Substitutions in a nanobody against a putative integron gene cassette protein

Target, a bacterial putative integron gene cassette protein: MPKIVVTPVFPILESVISRFYGQGALSPTRKHDDIWLEIEQSYELPDLRKILLELQALQSLDDNDLLNLWSKNSAYDFQAPIDARNFFKFFTRWIHSAVHVA

Starting binder, a nanobody of 123 residues: QVQLQESGGGLVQAGGSLRLSCTASGRTSRLEFMGWFRQAPGKEREFVATVWLRFGDTDYADSVKGRFTISRDNAKNTVYLQMNSLKPEDTAVYYCAASEDFIGYRAEDYDYWGQGTQVTVSS

Modelled complex:
Amino acid sequence: MPKIVVTPVFPILESVISRFYGQGALSPTRKHDDIWLEIEQSYELPDLRKILLELQALQSLDDNDLLNLWSKNSAYDFQAPIDARNFFKFFTRWIHSAVHVA
Amino acid sequence: QVQLQESGGGLVQAGGSLRLSCTASGRTSRLEFMGWFRQAPGKEREFVATVWLRFGDTDYADSVKGRFTISRDNAKNTVYLQMNSLKPEDTAVYYCAASEDFIGYRAEDYDYWGQGTQVTVSS
Repeated sequence: MPKIVVTPVFPILESVISRFYGQGALSPTRKHDDIWLEIEQSYELPDLRKILLELQALQSLDDNDLLNLWSKNSAYDFQAPIDARNFFKFFTRWIHSAVHVA
Repeated sequence: QVQLQESGGGLVQAGGSLRLSCTASGRTSRLEFMGWFRQAPGKEREFVATVWLRFGDTDYADSVKGRFTISRDNAKNTVYLQMNSLKPEDTAVYYCAASEDFIGYRAEDYDYWGQGTQVTVSS
């Protein structure tokens, strides 16, 4: 069998998702914007810029690839691929603001 | 903990305009999104427009782009929906909705709802 080497396309973003979206990350009292604020506060500006670059680059993926990226790295799932597209759209906007206002 | 109050609905001729208002009261400091849904008789509630209160970014259903404009006044905890070039197909009950969190475009993504205001567009 050929050996397939799998390299993360978005290694920084995948690490961020894995770190902050494990089991128990979301609850009735802890929502996405609480997590995004924690991400923003957990990284210095140079690292936030790297996260933003990966978020901007992932815009070229189709919705199914976005869903797969999410499902691979988090303890959560979305109902449909469009939900992953919408999540990353809003998350990108949040990180963009954090980079350009700080 | 958050109450939403709509106003501004009514009867208008096709091609006309209406402006809806929605004011939030209660514990509003955690709200991130406010917007509008509508429900025509026999149909499911559908997304119309939303504004991200933190950043001011807006989004619209394709069916209303270019005709409807959502705006906000954060000091008054109020959003407005300016509806221009109204069509009979816009006839519906319009609901204000708000969320404390990231939002999609489905009704279940919103935490708080107003009572609705009727908009009727006659031909």

The site was mostly helical. It combined the target's aromatic Trp36, Phe90 and Trp94 with polar and charged residues, including His32, Asp33, Asp83, Asn86, Lys89 and Arg93, and all three of the binder's CDR loops reached it. Numbering runs sequentially along each chain and follows no antibody scheme. Every structure and binding effect described here was computed, not measured.

Re: F102I, G104T and Y105F in CDR3 — predicted to bind more tightly than the start. Ile102 kept the old phenylalanine's contacts with the target's His32 and Phe90, trading Asn86 and Phe87 for Trp36. Thr104 reached the target's Asp83, where glycine had held nothing. Phe105, lacking a hydroxyl, lost the hydrogen bond to the target's Lys89 but added Phe90 to its Asn86 contact. Better nonpolar packing may explain the joint gain. This mutant became the running best.

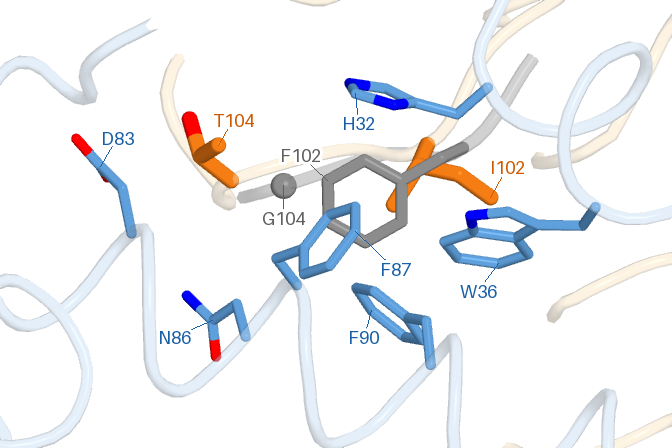
F102I and G104T near the target's His32, Trp36, Asp83 and Phe90, with old side chains gray, new ones orange and target residues blue. Here and below, any dashes link polar atoms that lie close in one sampled model; the discussion ignores those that don't recur across predictions.

According to the prediction, the Y110F variant bound better than the running best, and it was carried forward. Neither ring at this CDR3 position touched the target steadily. Elsewhere, the binder's Asp101 and Arg106 gained packing against the target's His32 and Gln79, respectively, so the effect was possibly indirect, through loop shape.

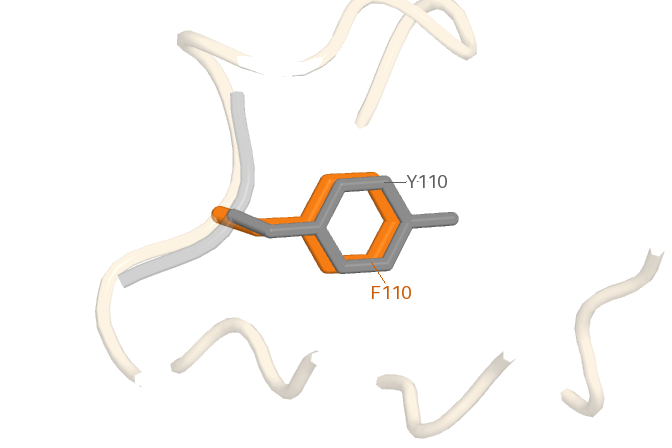
Y110F, with no target residue near enough to draw.

The combined D57Q, F105V and R106L change seemed to hurt predicted binding badly and was dropped. No reliable pose emerged. The substitutions removed the charges that paired CDR2's Asp57 with the target's Arg93 and CDR3's Arg106 with its Asp83, along with the ring lying against its Asn86 and Phe90. This mutant could not separate the three losses.

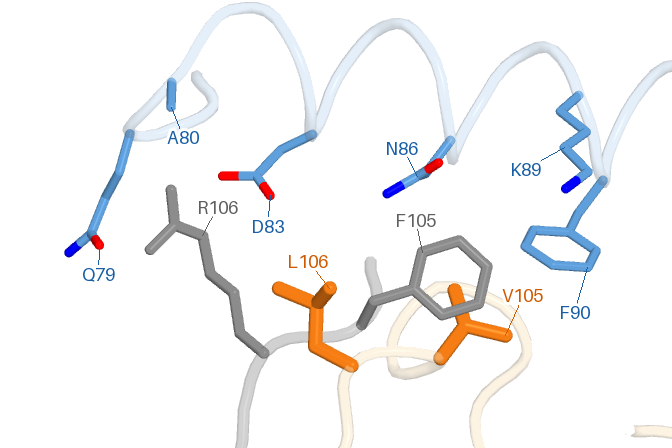
R106L and F105V near the target's Gln79, Asp83, Asn86 and Phe90.

Summary for D57W: a large predicted setback. The binder could not be placed with confidence. Aspartate had both rested against the target's Arg93 and formed a salt bridge with it, and a bulky, neutral indole presumably could not replace that pairing. Asp57 stayed.

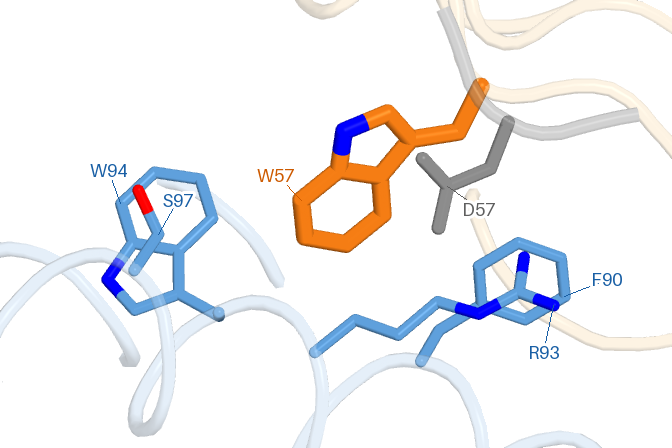
D57W near the target's Phe90, Arg93, Trp94 and Ser97.

Re: I102F, T104G and F105Y — predicted to bind more loosely, and not kept. With the original residues restored, Phe102 touched only the target's Phe90, losing His32 and Trp36. Gly104 merely grazed the target's Asn86, whereas threonine had made a backbone hydrogen bond to it and packed against Asp83. Tyr105 regained the bond to the target's Lys89, apparently too little compensation.

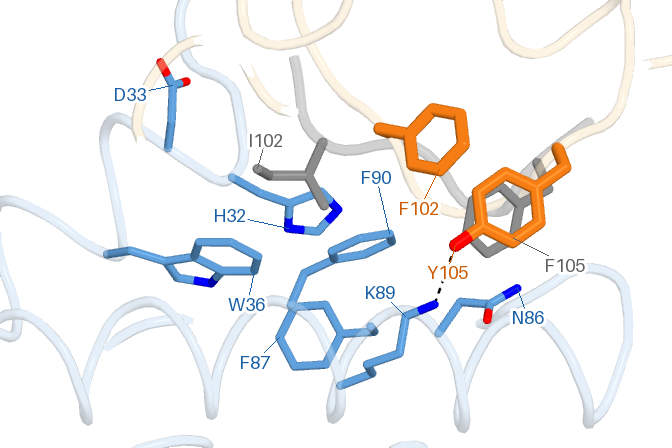
I102F and F105Y near the target's His32, Trp36, Asn86, Lys89 and Phe90.

According to the prediction, the D59Y variant bound better, and it became the running best. This CDR2 position exchanged a salt bridge with the target's Lys89 for packing against its Phe90. An exposed ion pair competes with water, so an aromatic contact may have been worth more here.

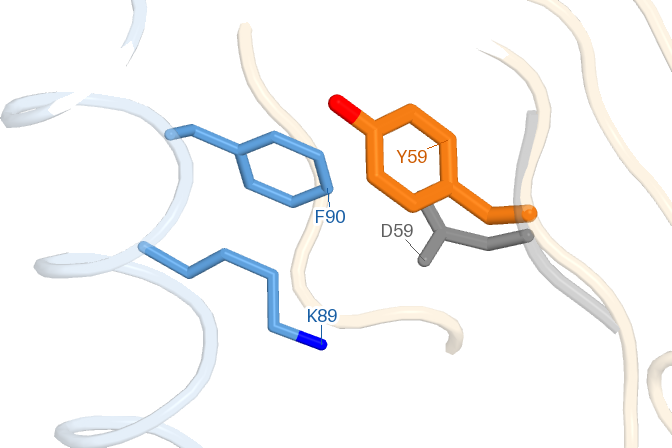
D59Y beside the target's Lys89 and Phe90.

The F33M, D57E and D101E change seemed to hurt predicted binding greatly and was discarded. In CDR1, Met33 lost phenylalanine's contact with the target's Phe90. Glu57 preserved the salt bridge to the target's Arg93. In CDR3, Glu101 only brushed the target's Lys31 and His32, without aspartate's hydrogen bonds to the His32 and Asp33 backbone. The binder's Ile103 picked up the target's His32, Trp36 and Phe87 while Ile102 lost His32, suggesting a shifted loop.

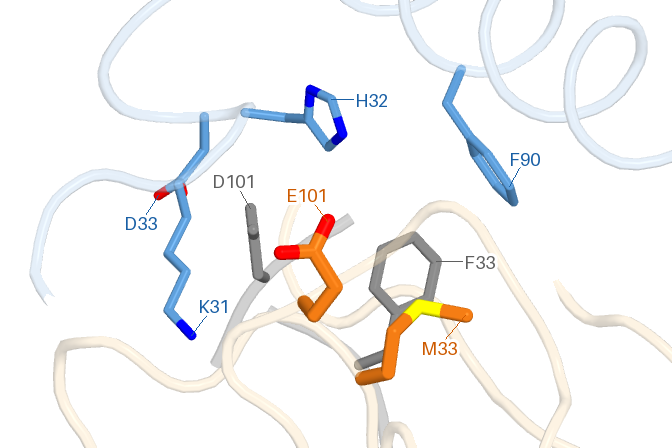
D101E and F33M near the target's Lys31, His32, Asp33 and Phe90.

Summary for D101Y: a large predicted setback, not retained. The substitution removed a negative charge close to the target's Asp33, which might seem useful. However, tyrosine touched only the target's Lys31 and made neither backbone hydrogen bond, and the binder's Ile102 and Ile103 each lost a contact. Those bonds probably anchored the loop.

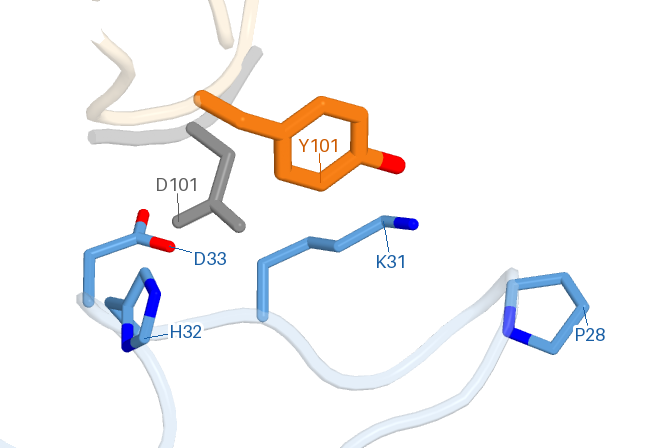
D101Y near the target's Pro28, Lys31, His32 and Asp33.

Re: Y59I — predicted to bind far more loosely, so Tyr59 stayed. Isoleucine still touched the target's Phe90, but the binder's Ile103 no longer did, and its Asp101 lost part of its hold on the target's His32 and Asp33. Hydrophobicity alone seemed insufficient, and a flat ring may have fitted better than a branched chain.

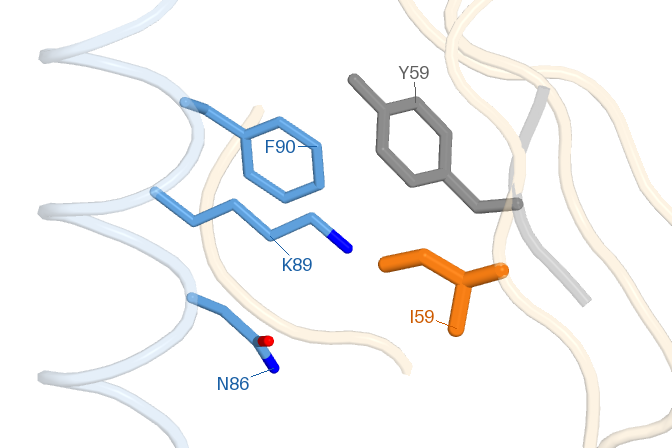
Y59I near the target's Asn86, Lys89 and Phe90.

According to the prediction, the F55I variant bound worse than the running best, and it was set aside. The CDR2 phenylalanine had spanned the target's Arg93, Trp94 and Ser97, while isoleucine reached only Arg93. The broader ring probably covered this helical surface better.

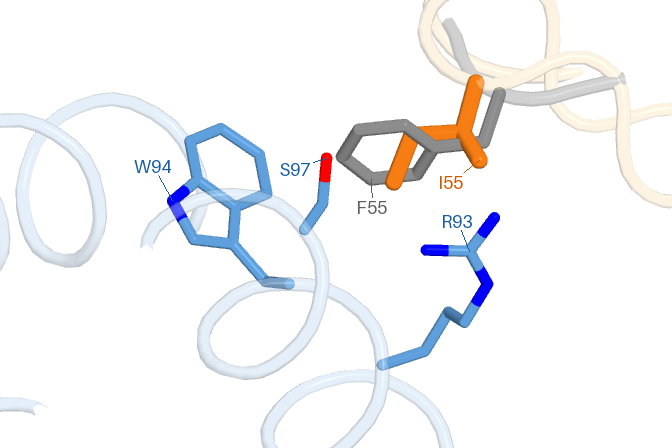
F55I against the target's Arg93, Trp94 and Ser97.

The R54Y, E100N and R106T change seemed to hurt predicted binding severely and was dropped. It gave no trustworthy pose to inspect. Previously, CDR2's Arg54 had lain against the target's Trp94, CDR3's Glu100 had skimmed its Asp33, and Arg106 had held its Gln79 and Asp83. No single substitution could be blamed.

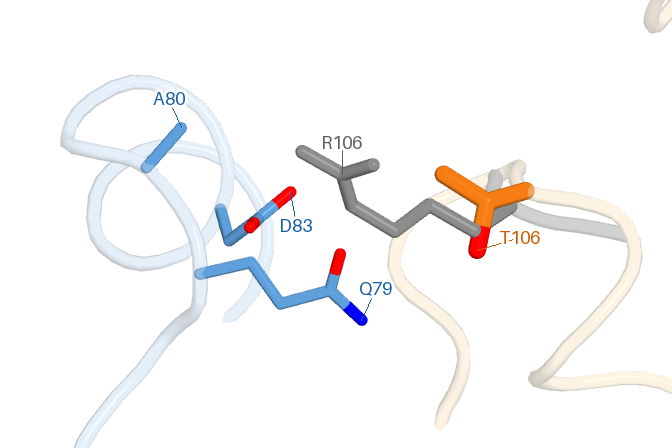
R106T, laid onto the earlier design's pose, near the target's Gln79, Ala80 and Asp83.

Summary for D101E alone: a large predicted setback, also discarded. Glutamate kept the charge and gained a salt bridge with the target's Lys31, but lost both backbone hydrogen bonds. The binder's Arg106 and Glu108 also released the target's Gln79. One extra methylene apparently put the carboxylate out of position, which could account for much of the earlier loss with F33M and D57E.

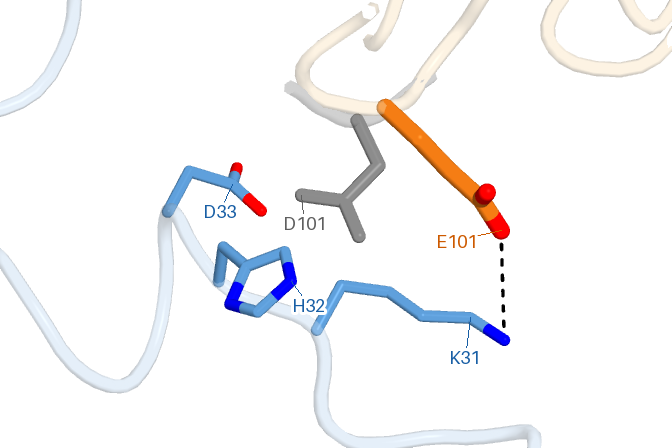
D101E beside the target's Lys31, His32 and Asp33.

Re: R54K — predicted to bind more loosely, so Arg54 stayed. Lysine still lay against the target's Trp94, but hydrogen bonds from the binder's Asp101 and Arg106 to the target's Asp33 and Gln79 disappeared. Arginine's flat guanidinium may suit an indole better, though the local contacts did not explain the difference.

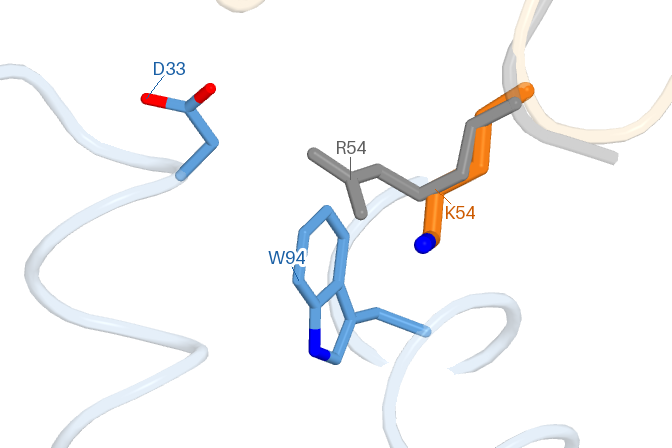
R54K near the target's Asp33 and Trp94.

According to the prediction, the D57Q variant bound far worse, and it was rejected. As with tryptophan, no dependable pose was found. Glutamine is polar and much smaller than tryptophan, so the likely common cause was loss of the negative charge facing the target's Arg93. This substitution might alone have explained the earlier result with F105V and R106L.

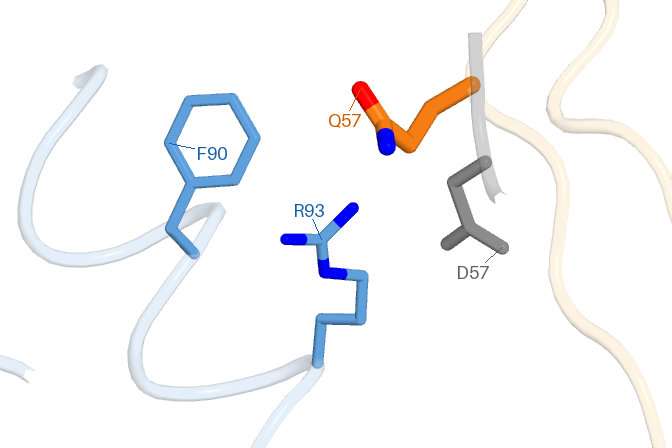
D57Q near the target's Phe90 and Arg93.

The R106N change seemed to hurt predicted binding and was not kept. Asparagine hydrogen-bonded to the target's Asp83, but gave up arginine's salt bridge and packing there and all contact with Gln79. The binder's Glu108 lost Gln79 too. Both length and positive charge appeared useful.

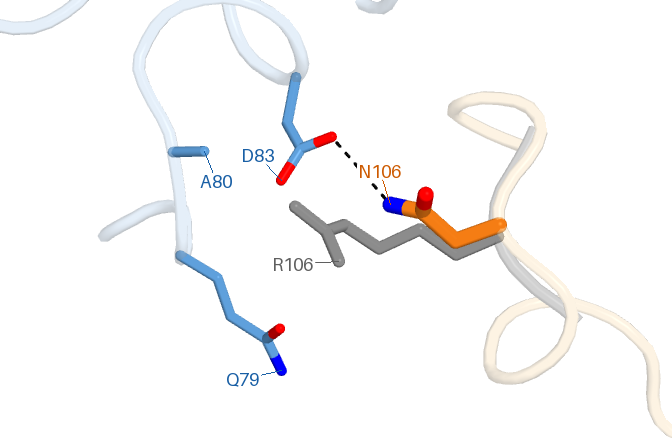
R106N near the target's Gln79, Ala80 and Asp83.

Summary for Y59D, T104G and F105Y: a predicted setback, leaving the running best unchanged. Asp59 and Tyr105 both returned to the target's Lys89 and left its Phe90, while Gly104 lost the target's Asp83 and scarcely met Asn86. As a group, these residues seemed to gain less from the lysine than they surrendered in packing.

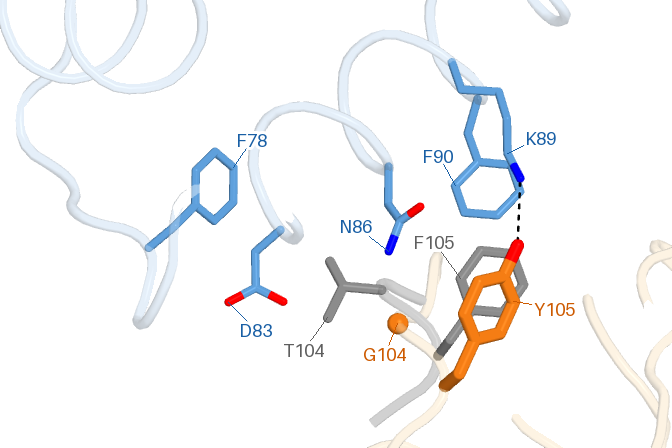
F105Y and T104G near the target's Asp83, Asn86, Lys89 and Phe90.

Re: R30Y, R106Y and E108P — predicted to bind far more loosely, and dropped. None of the new residues held the target steadily. CDR1's Arg30 had only grazed the target's Asp34, but in CDR3, Arg106 had paired with its Asp83, and both Arg106 and Glu108 had hydrogen-bonded to its Gln79. The binder's Asp101 also lost its backbone bonds to the target. Proline may have distorted the loop, but its effect was not isolated.

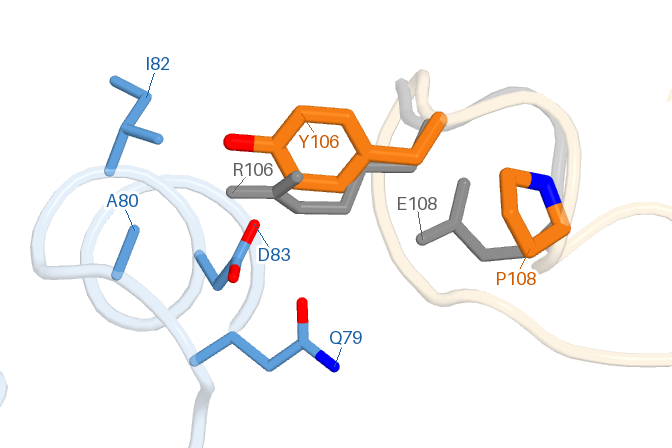
R106Y and E108P near the target's Gln79, Ala80, Ile82 and Asp83.

According to the prediction, the variant with D101F, F105Y and F110Y bound far worse, and it was discarded. Phe101 packed against the target's His32, Asp33 and Trp36 but made no backbone hydrogen bonds. Tyr105 traded the target's Asn86 for Lys89, and Tyr110 made no lasting contact. The loss matched the other Asp101 replacements, although the two reversions may have contributed.

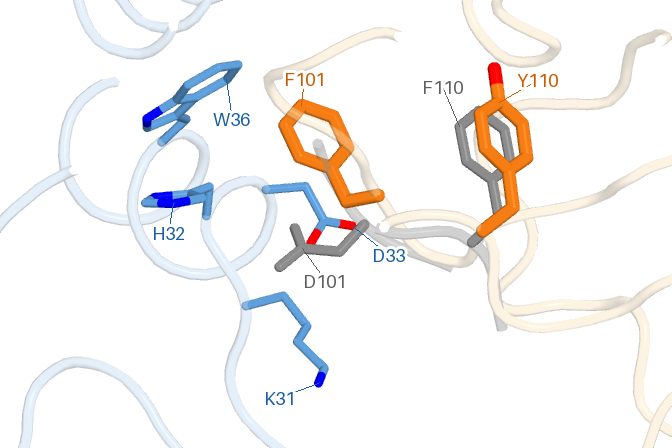
D101F and F110Y, with the target's Lys31, His32, Asp33 and Trp36.

The best design overall carried D59Y, F102I, G104T, Y105F and Y110F. It was predicted to bind far better than the start, with a confidently modelled interface.

Final sequence: QVQLQESGGGLVQAGGSLRLSCTASGRTSRLEFMGWFRQAPGKEREFVATVWLRFGDTYYADSVKGRFTISRDNAKNTVYLQMNSLKPEDTAVYYCAASEDIITFRAEDFDYWGQGTQVTVSS

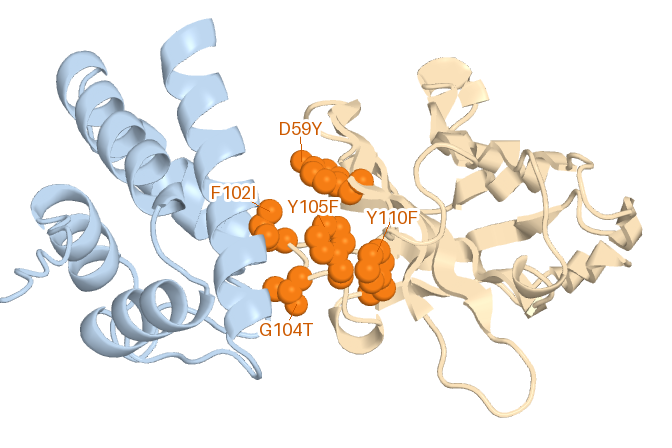
The final complex, with the target pale blue, the binder pale orange and side chains that differ from the start as orange spheres.

For this target, the predictions favored a largely nonpolar cover over its Phe90, supplied by the binder's Phe33, Trp52, Tyr59, Ile102, Ile103 and Phe105. Aromatic rings did better than isoleucine at binder positions 59 and 55, the latter facing the target's Arg93, Trp94 and Ser97, and arginine did better than lysine at 54. Ile102, Thr104 and Phe105 were supported only as a set, while Phe110 helped without direct contact.

Around that cover, the predictions favored three polar anchors on the binder: a carboxylate at 57 for the target's Arg93, specifically aspartate at 101 for the His32 and Asp33 backbone, and a long, positive arginine at 106 for Asp83 and Gln79. They argued against neutralizing position 57, enlarging 101 even while keeping its charge, and pursuing the target's Lys89 at the expense of packing on Phe90.